Side-chain edits in a nanobody modelled against the molecular chaperone Tir

Target, Tir from Comamonadaceae: MNRQDYVNLVTGLYKAVGISTAPDPAVNHVSVAGSTVGLVYDDASAPNTLFVYVDLGNPARPDLDHRLLICNAAIGSEANGLGHFARWEDSGSVIYRVAMPVTPATKPAELADAIVRHQAAAHNQFQQVCS

Starting nanobody (VHH), numbered sequentially: EVQLVESGGGLVQAGGSLRLSCAASGFTGTFKLMTWYRQAPGKEREWVAAITIDGSAQYADSVKGRFTISRDNSKNTVYLQMNSLKPEDTAVYYCNVAKNLITLEKDDYWGQGTQVTVSS

Co-folded model of the target and the binder:
Amino acid sequence: MNRQDYVNLVTGLYKAVGISTAPDPAVNHVSVAGSTVGLVYDDASAPNTLFVYVDLGNPARPDLDHRLLICNAAIGSEANGLGHFARWEDSGSVIYRVAMPVTPATKPAELADAIVRHQAAAHNQFQQVCS
Amino acid sequence: EVQLVESGGGLVQAGGSLRLSCAASGFTGTFKLMTWYRQAPGKEREWVAAITIDGSAQYADSVKGRFTISRDNSKNTVYLQMNSLKPEDTAVYYCNVAKNLITLEKDDYWGQGTQVTVSS
Repeated sequence: MNRQDYVNLVTGLYKAVGISTAPDPAVNHVSVAGSTVGLVYDDASAPNTLFVYVDLGNPARPDLDHRLLICNAAIGSEANGLGHFARWEDSGSVIYRVAMPVTPATKPAELADAIVRHQAAAHNQFQQVCS
Repeated sequence: EVQLVESGGGLVQAGGSLRLSCAASGFTGTFKLMTWYRQAPGKEREWVAAITIDGSAQYADSVKGRFTISRDNSKNTVYLQMNSLKPEDTAVYYCNVAKNLITLEKDDYWGQGTQVTVSS
């Protein structure tokens, strides 16, 4: 998959959901159930991977990073190909990051489904950590 | 044209309850996503709760267990039941509706807001 394939994929997603704005060639953000979701492609470092980031904000909890590490271990033991919690280094926000395998044959409908599923999974897991 | 009207705000003592509603008019379909946001004075707007057309609900950590979002698809109306209210819940509450689950925020429809004030 190359840069143009990414642009075509996000363009197809935008058409499917009624967004008329042209996509950025590298990084695009959408809103899903009030969450910001990033779609990041770097053809140089990871040409077959689309990174999906769910922004969960930066709640003020002193034990949160410890709990996130515990949750990451549990996620890895329970599910195939799911994401992990991390801190975004620039903003300090908690994100849920998923590495999605992509090819030139990846369809916009597959991306739409993945975005919705990963946003839901991120919030469900995050609610458990913060409770 | 789509119009949203929030109602149900007011003044309540800590520990009390309020029920917000938001009725959408001017759209012949059913919105796939309905969301509540709030904005306290001097703070950025924050997401509170969202509900999809099939009834799946999500909540911000700060309100989980106290607030319940629901919707009536036949009326294009979303509700927020707010229990065990705290002074920290004081804000203007906005409803937001979207035709699709994946949007750009600028393409959503917003209400004018309803004030909620929780006294200690």

The site on Tir comprised a strand and adjoining loop (Val30 to Gly34), the stretch from Val17 to Thr21, and a helix bearing Ala112 to Gln127. The nanobody's CDR3 lay across all three, while CDR1, CDR2 and the framework met the loop and helix. All structures and binding effects below came from computation, not experiment. Each variant was built on and compared with the reference, the best design up to that point.

With N100T/D108Q, computed binding went up sharply, and the variant became the reference. In CDR3, Asn100 had hydrogen-bonded to the backbone of target Val17, whereas Thr100 packed against Val17, Gly18 and Ile19. Asp108 had lacked a steady contact, but the longer, neutral Gln108 hydrogen-bonded to target Ser31. The pose also shifted, with binder Tyr37 replacing Trp47 at target Ala33 and Gly34. Either edit, or the repositioning, could have supplied the gain.

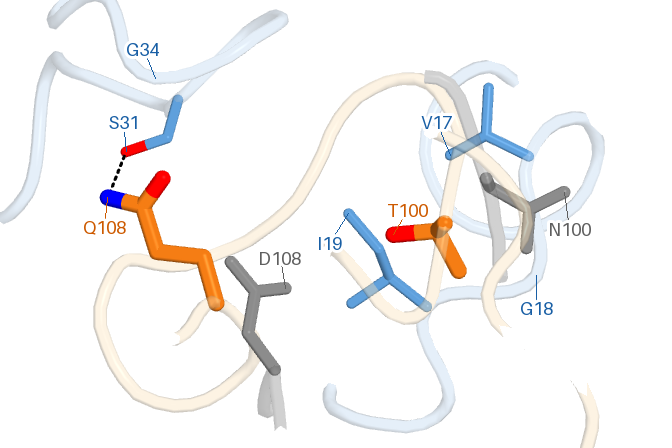
N100T/D108Q near target Val17, Gly18, Ile19 and Ser31, with old side chains gray, new ones orange and target residues blue. Throughout, dashed lines are the polar contacts of just the one model drawn; the text follows the consensus of the predictions, so the two can differ.

The modelled interface improved with D54R/L104V, and both edits were carried into the new reference. Position 54 in CDR2 made no steady contact as either Asp or Arg. In CDR3, Leu104 had touched target Tyr14 and Ile19, and the smaller Val104 kept only Ile19. Binder Ile102 now reached target Leu13, and binder Asp107 hydrogen-bonded to target Ser20. A shorter side chain may have let the loop settle, although an effect of the charge reversal could not be excluded.

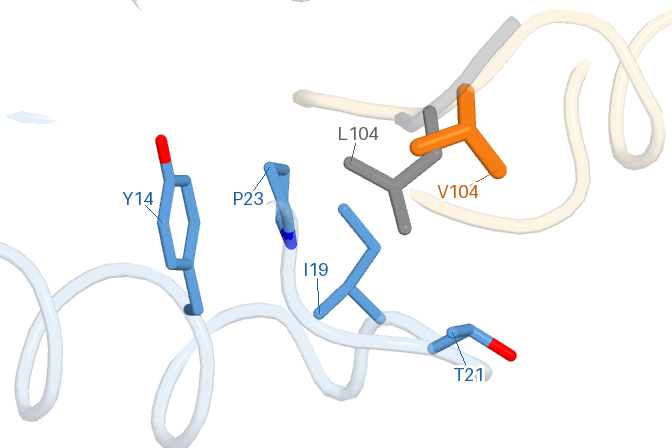
L104V beside target Tyr14, Ile19, Thr21 and Pro23.

I102L/D107Y sent computed binding down steeply, leaving no reliable pose. Binder Ile102 had occupied a hydrophobic pocket formed by target Leu13, Val30, Val32, Ala112 and Ile115. Leucine is equally large but branches differently and may have fitted poorly, while the bulky Tyr107 removed the carboxylate that had bonded to target Ser20.

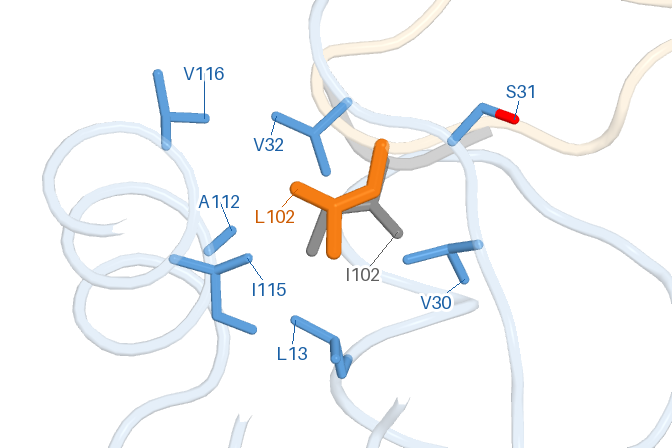
I102L among target Leu13, Val30, Val32, Ala112 and Ile115.

For L33I/T100P, the modelled interface deteriorated severely, and the nanobody could not be placed with confidence. Leu33 in CDR1 had rested on target Ala33, and Thr100 on target Val17 and Gly18. Proline may have distorted CDR3 by restricting its backbone, and isoleucine brought a branch closer to the CDR1 backbone.

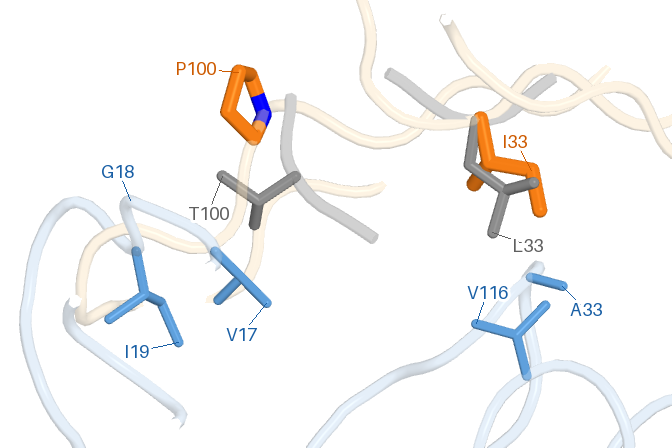
L33I/T100P laid onto the reference pose, near target Val17, Gly18 and Ala33.

Computed binding went down greatly with L101Y/K106H, which yielded no dependable pose. Binder Leu101 had only grazed target Ser31, Val32, Asp113 and Val116, but that need not have meant there was room for an aromatic ring. Histidine, shorter than lysine, might also have missed the hydrogen bond from binder Lys106 to target Ser20.

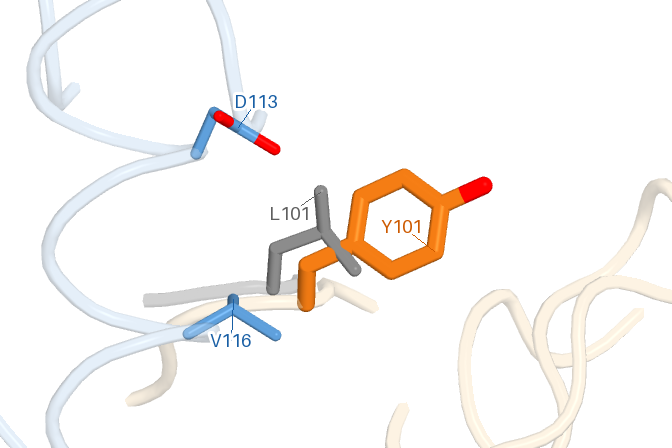
L101Y next to target Asp113 and Val116.

L101I/I102V caused a large deterioration of the modelled interface. Binder Ile101 remained as peripheral as the leucine had been. Val102, one carbon smaller than isoleucine, kept target Val30, Val32 and Ile115 but lost Leu13 and Ala112, suggesting an underfilled pocket. Binder Trp47, Asp61 and Asp107 also lost contacts, so the disturbance spread beyond the edited pair.

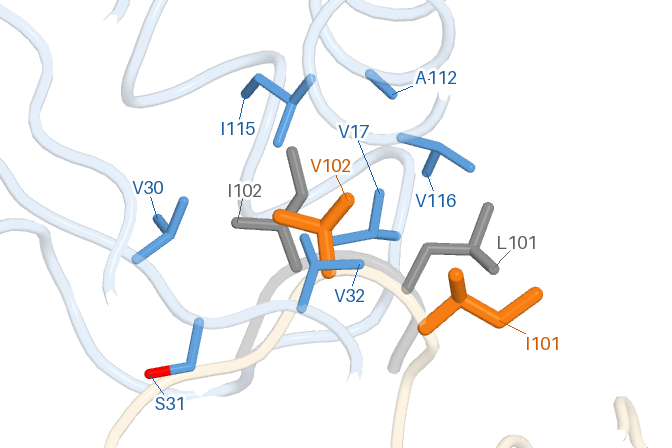
L101I/I102V with target Val30, Ser31, Val32, Ile115 and Val116.

Under I102L/D107K, computed binding again went down a long way. Binder Leu102 touched target Leu13, Val17, Val30 and Ile115, but no longer Val32 or Ala112. Binder Lys107 bonded to the backbone of target Gly18 in place of Ser20. Both Leu102 variants had thus fared badly, consistent with a pocket sensitive to shape, although both had also lost Asp107.

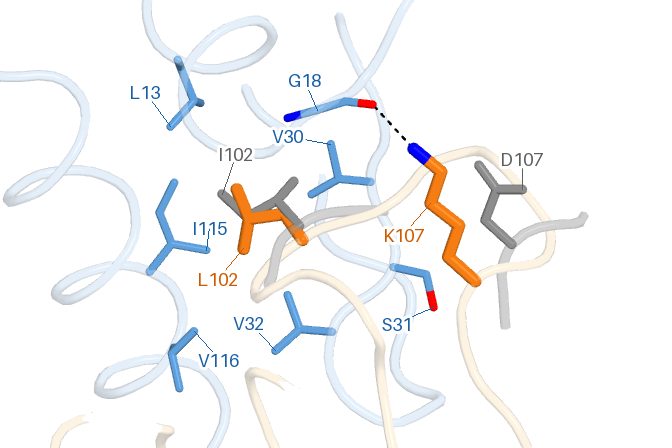
I102L/D107K with target Leu13, Gly18, Val30, Val32 and Ile115.

The modelled interface deteriorated badly with L101H/T103K, and no convincing pose emerged. Binder Thr103 had packed on target Ser31 and shared a backbone-to-backbone hydrogen bond with it. Threonine favors the extended conformation such pairing needs, and a long, charged lysine may have suited it less. The polar ring of binder His101 was another possible cause.

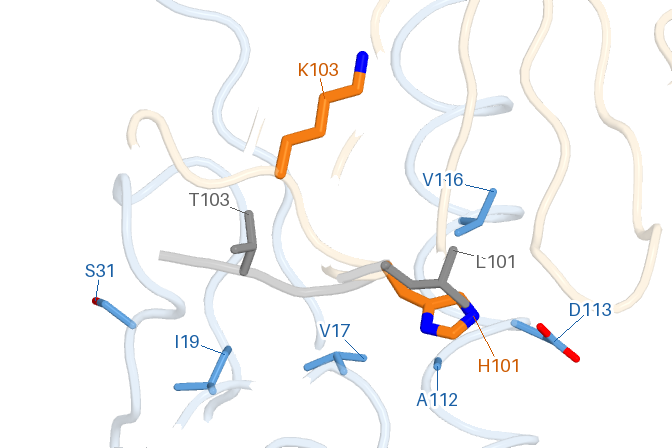
L101H/T103K near target Ser31, Asp113 and Val116.

I102Y/T103I likewise drove computed binding far down, with the pose unresolved. Tyrosine was probably too large and polar for the pocket that had held binder Ile102. Ile103 retained threonine's branching but exchanged its hydroxyl for extra hydrocarbon, possibly a poor match for target Ser31.

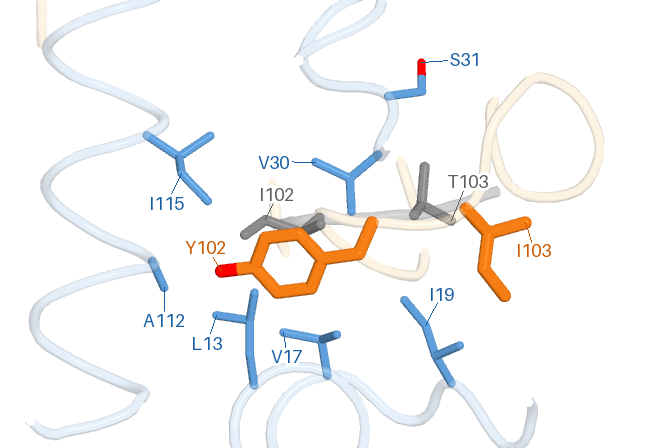
I102Y/T103I among target Leu13, Val30, Ser31, Ala112 and Ile115.

V104E/D107R brought a steep fall in computed binding and no trustworthy pose. Glutamate put a charge where binder Val104 had packed on the nonpolar target Ile19. Arginine reversed the charge at binder position 107 and could not accept a hydrogen bond from target Ser20 as aspartate could.

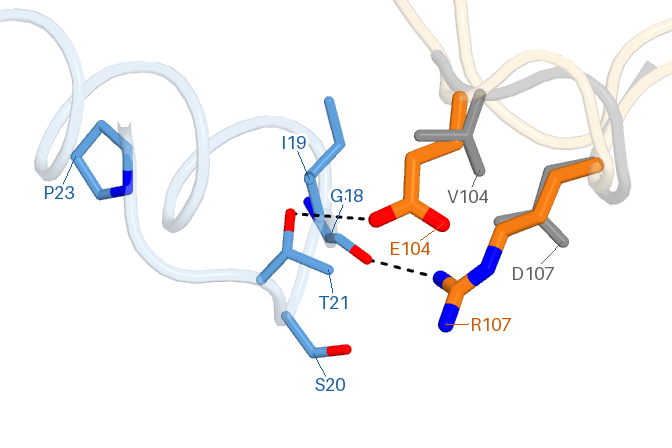
V104E/D107R alongside target Ile19, Ser20 and Thr21.

With T100N/K106G, computed binding stayed about level, and the reference was retained. Binder Asn100 recovered its hydrogen bond to the backbone of target Val17, while Gly106 gave up the lysine's bond to target Ser20. Binder Tyr37 lost its bond to target Ser35, and binder Gln108 gained one to the backbone of target Gly34. Unless opposing effects cancelled, neither Thr100 nor Lys106 was essential, which hinted that the earlier gain from N100T/D108Q owed more to Gln108.

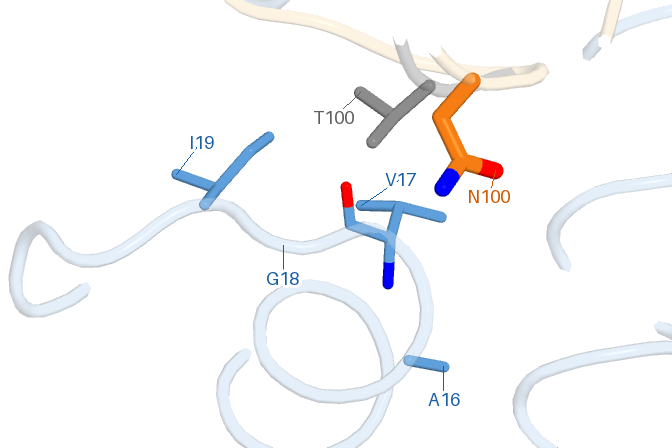
T100N beside target Val17, Gly18 and Ile19.

T103N/D107G made the modelled interface deteriorate greatly, to the point that no pose was credible. Asparagine lacked the branching next to the backbone that may have steadied binder Thr103 against target Ser31. Glycine removed the side chain that bonded to target Ser20 and probably loosened CDR3.

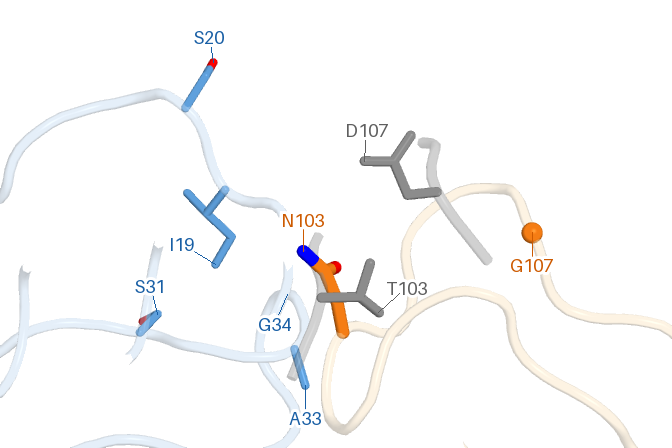
T103N/D107G near target Ile19, Ser20 and Ser31.

Computed binding went down with N96H/T100Y. At the base of CDR3, Asn96 had only brushed target Ala33 and Gly34, whereas His96 packed on both and hydrogen-bonded to the Gly34 backbone. Binder Tyr100 kept target Val17 but lost Gly18. The bonds from binder Tyr37 to target Ser35 and from binder Asp107 to target Ser20 disappeared, so the larger side chains may have won local contacts by displacing others.

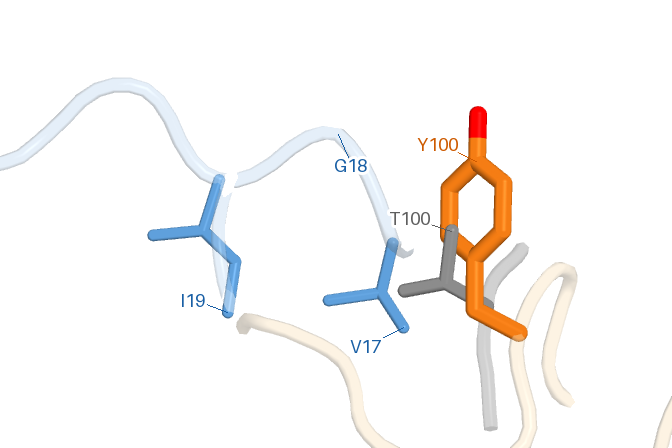
T100Y against target Val17, Gly18 and Ile19.

For T100Y/T103Q, the modelled interface deteriorated substantially. Binder Tyr100 packed on target Val17 and Gly18, as threonine had. Binder Gln103 preserved the backbone pairing and packing with target Ser31 and added a hydrogen bond to its backbone. These contacts did not explain the decline, although binder Tyr37 and Asp107 lost the same bonds as in the other Tyr100 variant.

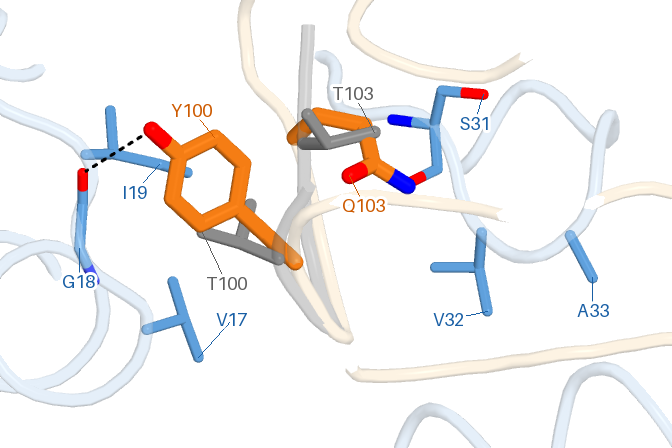
T100Y/T103Q with target Val17, Gly18, Ser31 and Val32.

L33I/D107I took computed binding down heavily and left the pose uncertain. Isoleucine at binder position 107 had no polar group for target Ser20, and at position 33 it reshaped the side chain that had covered target Ala33. Both Ile33 variants had lost their pose, but each carried another plausible cause.

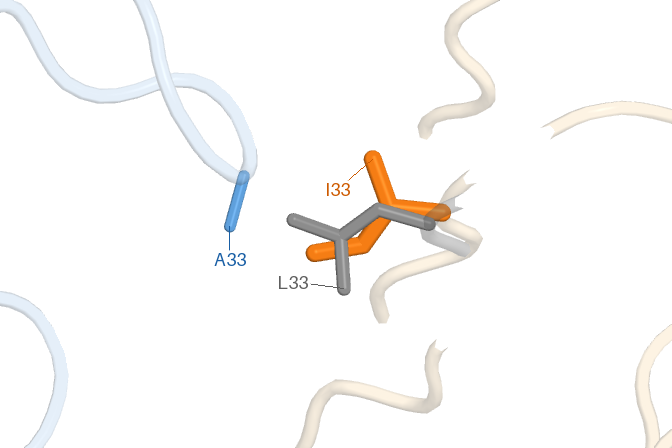
L33I beside target Ala33.

The best design overall carried D54R/N100T/L104V/D108Q. Its interface was confidently modelled, and its predicted binding was far better than that of the starting nanobody.

Final sequence: EVQLVESGGGLVQAGGSLRLSCAASGFTGTFKLMTWYRQAPGKEREWVAAITIRGSAQYADSVKGRFTISRDNSKNTVYLQMNSLKPEDTAVYYCNVAKTLITVEKDQYWGQGTQVTVSS

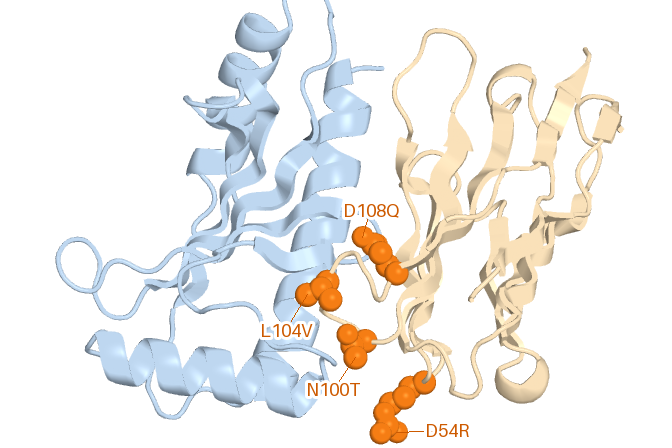
The whole final complex, with the target pale blue, the binder pale orange and side chains that differ from the start as orange spheres.

Taken together, the predictions favored a CDR3 with isoleucine at 102 in the target pocket of Leu13, Val30, Val32, Ala112 and Ile115, threonine at 103 paired with target Ser31, and a compact nonpolar residue at 104 on target Ile19. They also favored polar partners for two target serines, namely binder Asp107 for Ser20 and binder Gln108 for Ser31. Binder position 100 accepted threonine or asparagine, and Lys106 appeared dispensable. Outside CDR3, binder Leu33, Thr35 and Tyr37 covered target Ala33, while binder Trp47, Gln58 and Asp61 lay along the target helix.

The predictions disfavored every tested replacement of binder Leu33, Leu101, Ile102, Thr103 and Asp107, even conservative ones, as well as proline or tyrosine at 100, histidine at 96 and glutamate at 104. Because edits always came in pairs, these preferences remained inferences, best supported at 102, 103 and 107, where several different replacements all accompanied large drops in computed binding.